Target, the IIA component of a glucose-subfamily PTS system from Bacillota: MIKIFKSLKNNQKNTNNVYAVVNGVSFNLEYVDDNVFSKKVMGEGVAIVPTSSEVCAPCAGVLTTLFPTGHAFGITRDDGVEILVHIGLDTVNLKGKGFTILKKKNQKVGAGEKIIKLDLNYLRNENIDYTIMIVFLDTKGKTLKLEKYGKVTAGKSIITVM

Starting binder, a nanobody of 121 residues: QVQLQESGGGLVQPGGSLRLSCAASGGLFNINAMSWVRQAPGEGREWVSSIYLPVDLTFYADSVKGRFTIARDNVKNTLYLLMDSLKSDDTAVYYCAKRARDPGGIPYHHWGQGTQVTVSS

Modelled complex:
Amino acid sequence: MIKIFKSLKNNQKNTNNVYAVVNGVSFNLEYVDDNVFSKKVMGEGVAIVPTSSEVCAPCAGVLTTLFPTGHAFGITRDDGVEILVHIGLDTVNLKGKGFTILKKKNQKVGAGEKIIKLDLNYLRNENIDYTIMIVFLDTKGKTLKLEKYGKVTAGKSIITVM
Amino acid sequence: QVQLQESGGGLVQPGGSLRLSCAASGGLFNINAMSWVRQAPGEGREWVSSIYLPVDLTFYADSVKGRFTIARDNVKNTLYLLMDSLKSDDTAVYYCAKRARDPGGIPYHHWGQGTQVTVSS
């Protein structure tokens, strides 16, 4: 019998689960202070207020989008599902300050792999709302099941099954 | 249009306590992060504390941790800063702040007029 728990080491892990990208507290996207997210213009999603500074991949896939500012990235799963991770509100205007990019565009990643590191002290001093939005841009017709909101752990807590 | 009005400042002795209030109007209180920021004479603004209102998650600067408490009353749309064990270094104008958007959708920091806190013997 071989028992392997490799959530951070296995980028081939079960693709149905979508994980929290940061330690924090998750809540309904409708409460985000930005109508593009709160009215779900780009799709259904989950919001997380982070308590940790490393933003990880929510699932295995390819980093098909990686903004050079580091404020957002997109992962495309092998089944074609597209997930956007947007870090903070209006954070493109920081022009990369407060974000450190740890991966390259088009790189293959597994769930829980670290993608962006935040400077939370800088963001706080700039009075930035650093709420993170996970948005399902293209579900490929799959049924999306949101898990209950609350305390989450990066790479371990399931936020969505699809 | 969001409006913020701070109050509750004053003169206090070292070791004393104050409660600052920030009345908010003209916006959805429950969907915002809000902050307290202070500015001493001749210095830049210093972040003090934030609350993320959807989840009541609070954060504090190291200089005030354990002495200050941020809190809110959603019914009154009021943000509080409870300040205990005050030190002379806490002397500053205290502002509440949030991000807001102008009619064109452009984000900006929105500040109140501030309330003076003076800690001296």

The site on the target includes a largely hydrophobic patch (Val25, Phe27, Tyr31, Val49), acidic loops (Asp33, Asp34, Asp90) and a stretch running from helix into loop, Arg124 to Thr131. Numbering is sequential along each chain and follows no antibody scheme. All structures and binding effects here are computed, and none has been measured. Each variant puts mutations into the binder and is compared with the best design so far.

Will p.Tyr52Arg let the binder engage the target more strongly?

No, far less strongly, by prediction. In CDR2, Tyr52 rests against target Val49, Asp129 and Tyr130 and hydrogen-bonds to the backbone of Ile128 and Tyr130. With arginine, no reliable bound arrangement emerges. A flexible, charged chain probably cannot reproduce the fit of a flat ring tipped with a hydroxyl. The starting design stays.

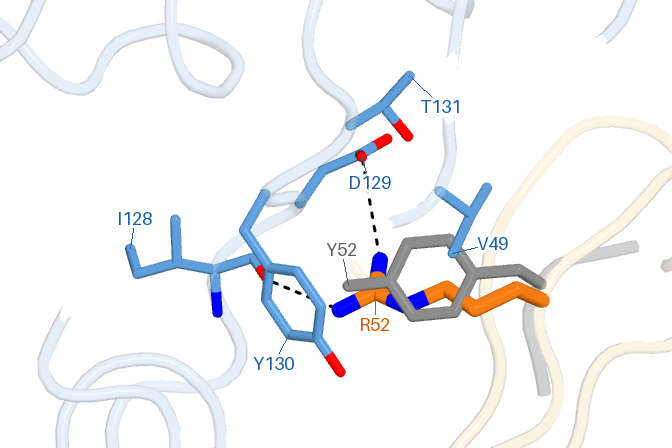
Close-up of p.Tyr52Arg, with the old side chain gray, the new one orange and target residues, including Val49, Ile128 and Tyr130, blue. Only one of the repeated predictions is pictured each time, with dashes for its possible hydrogen bonds; the text goes by what most predictions agree on, which may be fewer bonds.

Should p.Leu57Glu be avoided?

Yes, predicted binding drops sharply. Leu57, also in CDR2, lies against target Val49 and Thr51, whereas the glutamate variant cannot be placed with confidence. A likely reason is the cost of drawing a carboxylate out of water onto a mostly nonpolar surface. Leucine is kept.

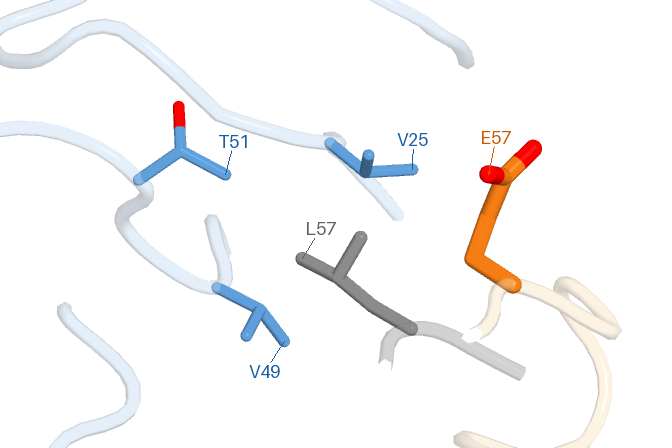
The p.Leu57Glu mutation beside target Val25, Val49 and Thr51.

Is the p.Tyr52Phe + p.Leu57Phe variant worse at binding than the best design so far?

Yes, it is predicted to be far worse, and its placement is uncertain. Phenylalanine at binder position 52 keeps the ring but has no hydroxyl to offer the target backbone, while at 57 it brings more bulk to the spot by target Val49 and Thr51. Either could be responsible, and neither is retained.

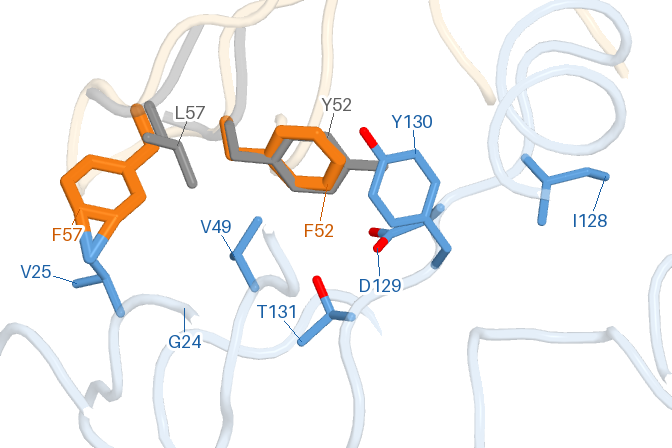
The p.Tyr52Phe + p.Leu57Phe mutations with target Val25, Val49 and Ile128 to Thr131.

If we introduce p.Phe29Ala + p.Ile31Val, should we expect the binder to improve?

Yes, improvement is expected. In CDR1, position 29 has no lasting target contact before or after, and shortening Ile31 gives up its contact with target Tyr31. Hydrogen bonds appear elsewhere, from binder Asn32 to target Thr131 and from binder Arg99 to the backbone of target Asp33. Smaller side chains may let the loops settle differently, though neither mutation can be credited alone. Both are carried forward.

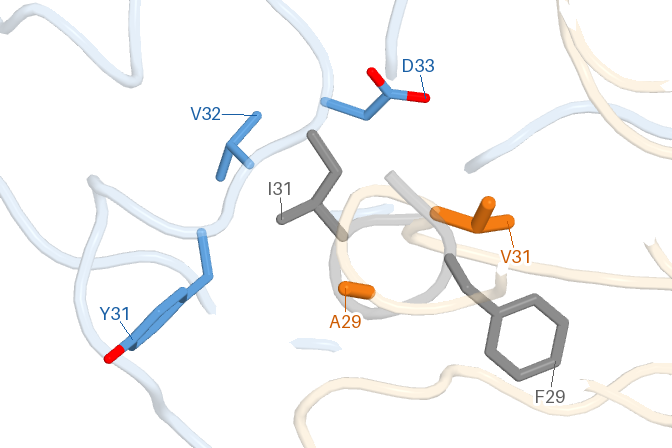
The p.Phe29Ala + p.Ile31Val mutations with target Tyr31, Val32 and Asp33.

Will p.Ala33Tyr + p.Arg99His give the binder a stronger hold on the target?

No, the modelled hold is much weaker, with no dependable complex. Ala33 in CDR1 only grazes target Asp129. Arg99 in CDR3 forms salt bridges with target Asp33 and Asp90, bonds to the Asp33 backbone and leans on Leu89. Histidine, shorter and mostly uncharged, probably cannot serve this acidic region, and tyrosine may crowd its surroundings. The effects cannot be separated, and both mutations are dropped.

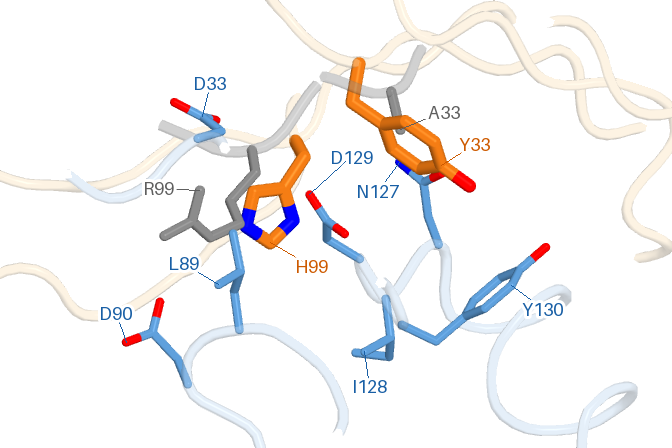
The p.Ala33Tyr + p.Arg99His mutations with target Asp33, Leu89, Asp90 and Asp129.

Should p.Tyr52Gly + p.Val55Tyr be avoided?

Yes, computed binding falls steeply, and the binder finds no convincing position. Glycine removes the ring that meets target Val49, Asp129 and Tyr130. Meanwhile, a large aromatic replaces the compact CDR2 valine nestled against target Val25, Phe27 and Val49. A cavity, a clash or both could explain the result, and the pair is discarded.

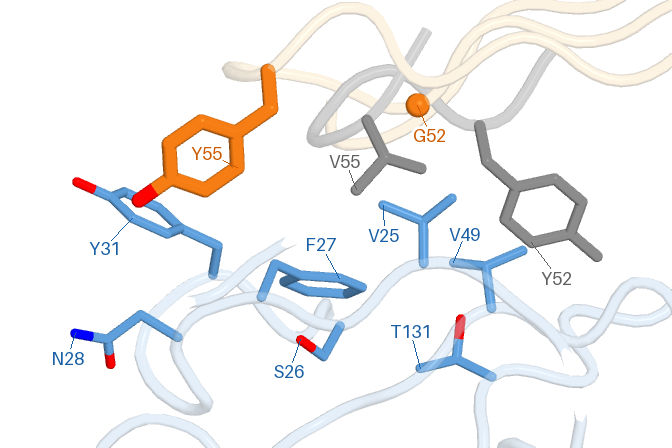
The p.Tyr52Gly + p.Val55Tyr mutations with target Val25, Phe27, Tyr31 and Val49.

Is the p.Ala33Lys variant a worse binder than the best design so far?

No, it is predicted to be better. Where alanine hardly reaches target Asp129, lysine lies along it and hydrogen-bonds to the Asn127 side chain and the backbone of Asn127 and Ile128. Its slender chain apparently delivers an amino group to oxygen atoms beyond alanine's reach.

Binder Trp47, in the framework, also gains contact with target Asn125 and Asn127. Binder Leu57 and Phe59 leave target Thr51, and binder His109 loses its bond to the backbone of target Glu126. Lys33 is carried forward.

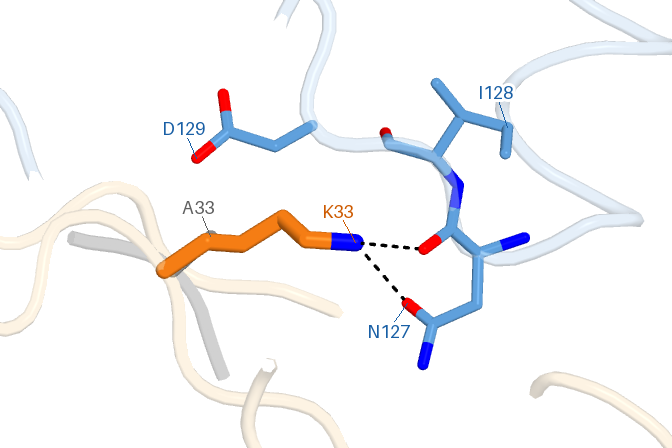
The p.Ala33Lys mutation beside target Asn127, Ile128 and Asp129.

If we introduce p.Val31Asp + p.Leu57Gly, should we expect an improvement?

No, expect a large decline. Binder Val31 brushes target Asp33, and binder Leu57 covers target Val25 and Val49, but neither replacement keeps a stable contact. The binder shifts, losing hydrogen bonds from its Asn32 to target Asp129 and Thr131 and from its Lys33 to the backbone of target Asn127. Lost hydrophobic packing and repulsion between acids are both plausible causes. Neither mutation is kept.

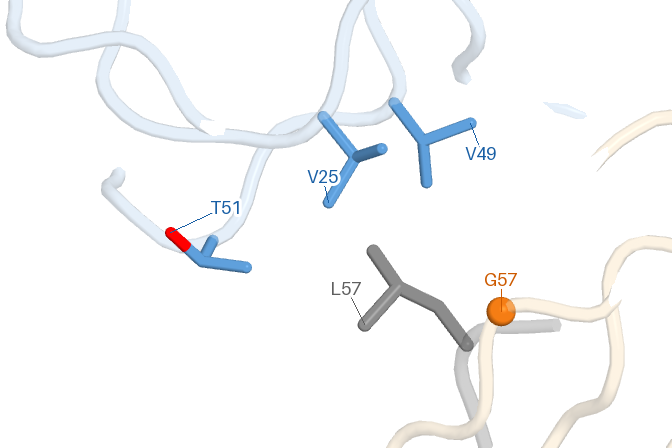
The p.Leu57Gly mutation beside target Val25, Val49 and Thr51.

Will p.Asn30Gly let the binder engage the target more strongly?

No, it is predicted to bind about as strongly. This CDR1 position only skims target Asp33 with either residue, suggesting that its side chain contributes little. Binder Leu57 trades contact with target Val25 for Thr51. The best design so far keeps Asn30.

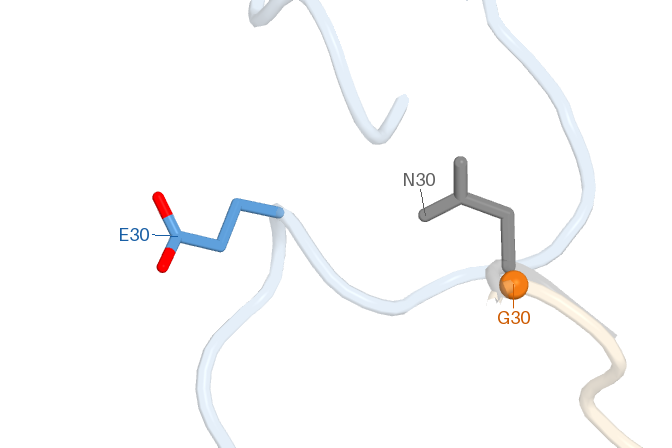
The p.Asn30Gly mutation with target Glu30.

Should p.Val55Trp + p.Arg101Asn be avoided?

Yes, predicted binding drops a long way, leaving no trustworthy structure. Tryptophan may be too large for the valine's place against target Val25, Phe27 and Val49. In CDR3, neutral asparagine cannot replace the salt bridges from Arg101 to target Asp34 and Asp90. Each mutation's share of the loss is unknown, and both are left behind.

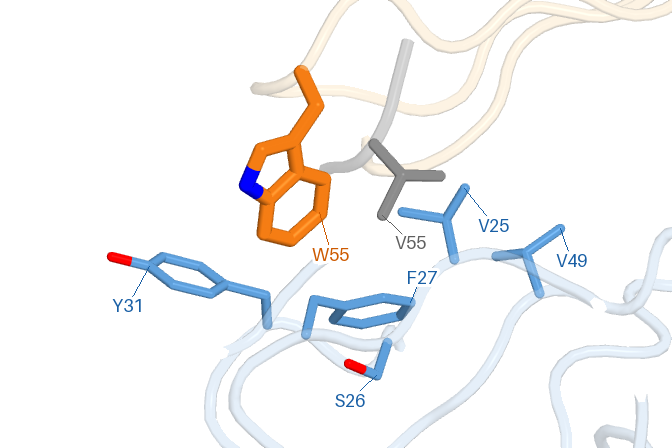
The p.Val55Trp mutation beside target Val25, Phe27, Tyr31 and Val49.

Is the p.Asn30Gly + p.Lys33Val variant worse at binding than the best design so far?

Yes, it is computed to be worse. Valine still touches target Asp129 but cannot make lysine's hydrogen bonds to Asn127 and Ile128. Binder Asn32 swaps its bonds to target Asp129 and Thr131 for contacts with target Val32 and Asp33, and binder Trp47 leaves target Asn127. Since p.Asn30Gly alone is neutral, losing the lysine is the likely cause. The variant is set aside.

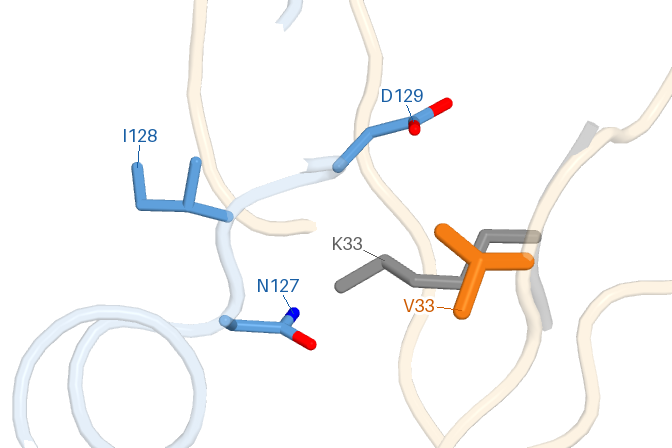
The p.Lys33Val mutation beside target Asn127, Ile128 and Asp129.

If we introduce p.Tyr52Glu + p.His109Asn, should we expect the binder to improve?

No, expect a decline. Of the tyrosine's target partners, glutamate retains only Val49, and binder Asn32 loses its bonds to target Asp129 and Thr131. In CDR3, Asn109 preserves histidine's contact with target Asn127 and adds a hydrogen bond to the Glu126 backbone. This and other gains, such as binder Phe59 meeting target Thr51, seem too little to offset the missing tyrosine. Neither mutation is adopted.

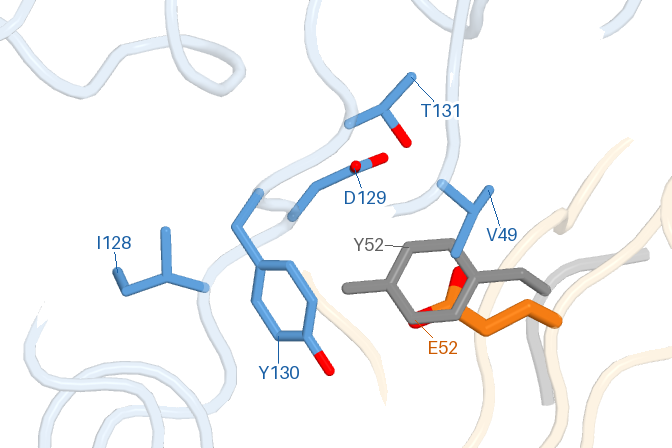
The p.Tyr52Glu mutation with target Val49 and Ile128 to Thr131.

Will p.Asn32Ser + p.Arg101Lys give the binder a stronger hold on the target?

Yes, the predicted hold is stronger. Serine in CDR1 still touches target Asp33 and hydrogen-bonds to Asp129, though the bond to Thr131 goes. Lysine keeps arginine's positive charge and its salt bridges to target Asp34 and Asp90. These contacts do not explain the gain or show which mutation supplies it. Both are carried forward.

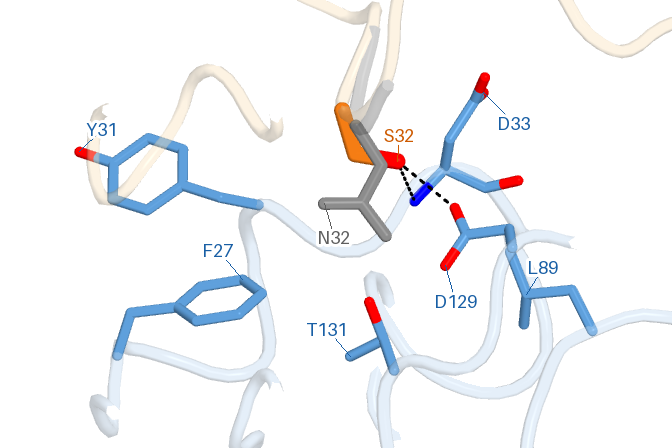
The p.Asn32Ser mutation with target Tyr31, Asp33, Asp129 and Thr131.

Should p.Ser35Lys be avoided?

Yes, modelled binding drops heavily. Ser35 in CDR1 hydrogen-bonds to target Asn127, whereas lysine merely presses against it. Binder Lys33 also loses its bonds to that asparagine, and binder Trp47 parts from target Asn125. The longer chain probably crowds this polar network and may repel the nearby lysine. Serine stays.

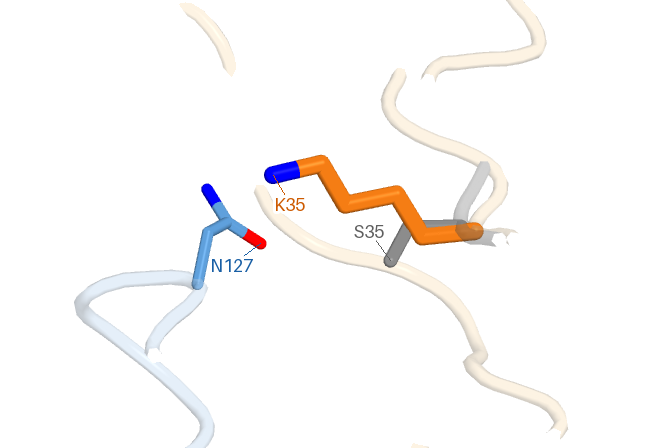
The p.Ser35Lys mutation beside target Asn127.

Is the p.Leu57Phe + p.His109Arg variant a worse binder than the best design so far?

Yes, it is predicted to be far worse. Arginine keeps the contact with target Asn127 and adds a salt bridge to Glu126, while phenylalanine meets target Val25 instead of Val49. However, binder Lys33 loses its bonds to target Asn127, and binder Trp47 loses target Asn125. Either mutation might unsettle that network, at a cost the new salt bridge apparently cannot repay. Neither is kept.

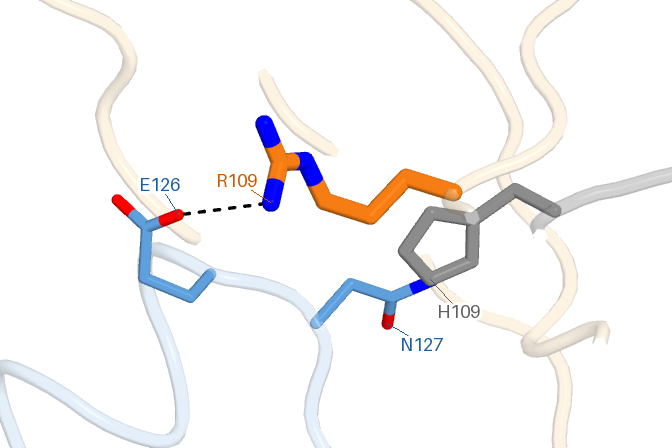
The p.His109Arg mutation beside target Glu126 and Asn127.

Which design comes out best overall?

It carries p.Phe29Ala + p.Ile31Val + p.Asn32Ser + p.Ala33Lys + p.Arg101Lys. It is predicted to bind far better than the starting nanobody, and its interface is modelled with confidence.

Its sequence is: QVQLQESGGGLVQPGGSLRLSCAASGGLANVSKMSWVRQAPGEGREWVSSIYLPVDLTFYADSVKGRFTIARDNVKNTLYLLMDSLKSDDTAVYYCAKRAKDPGGIPYHHWGQGTQVTVSS

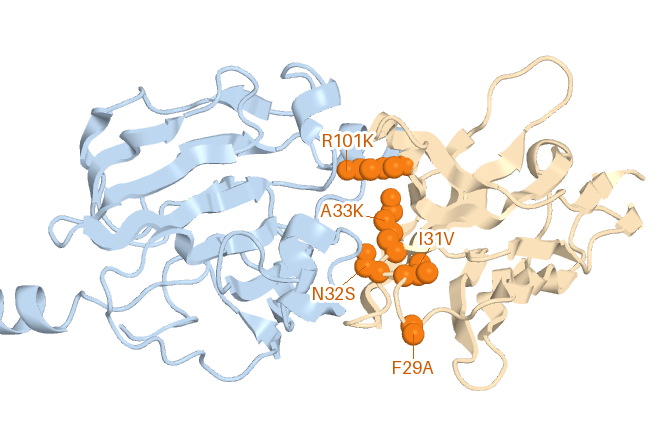
The whole final complex, with the target pale blue, the binder pale orange and side chains that differ from the start as orange spheres.

What does this target want from a binder?

In CDR2, the predictions favor Tyr52, which combines ring packing with hydrogen bonds to the backbone of target Ile128 and Tyr130. Around it, binder Pro54, Val55, Leu57 and Phe59 cover the hydrophobic patch, with modest aliphatic side chains favored at 55 and 57.

At target Asn127, they favor a long hydrogen-bond donor, lysine, at binder position 33 and a small one, serine, at 35, flanked by binder Trp47 and His109. Target Asp34 and Asp90 are matched by positive charges at binder positions 99 and 101. Smaller residues at binder positions 29, 31 and 32 accompany gains, although none is tested alone.

The predictions argue against replacing binder Tyr52, putting an acid at 57, valine at 33 or lysine at 35. Aromatics at 55 or 57, glycine at 57 and loss of charge at 99 or 101 also look unfavorable, on the weaker evidence of paired mutations.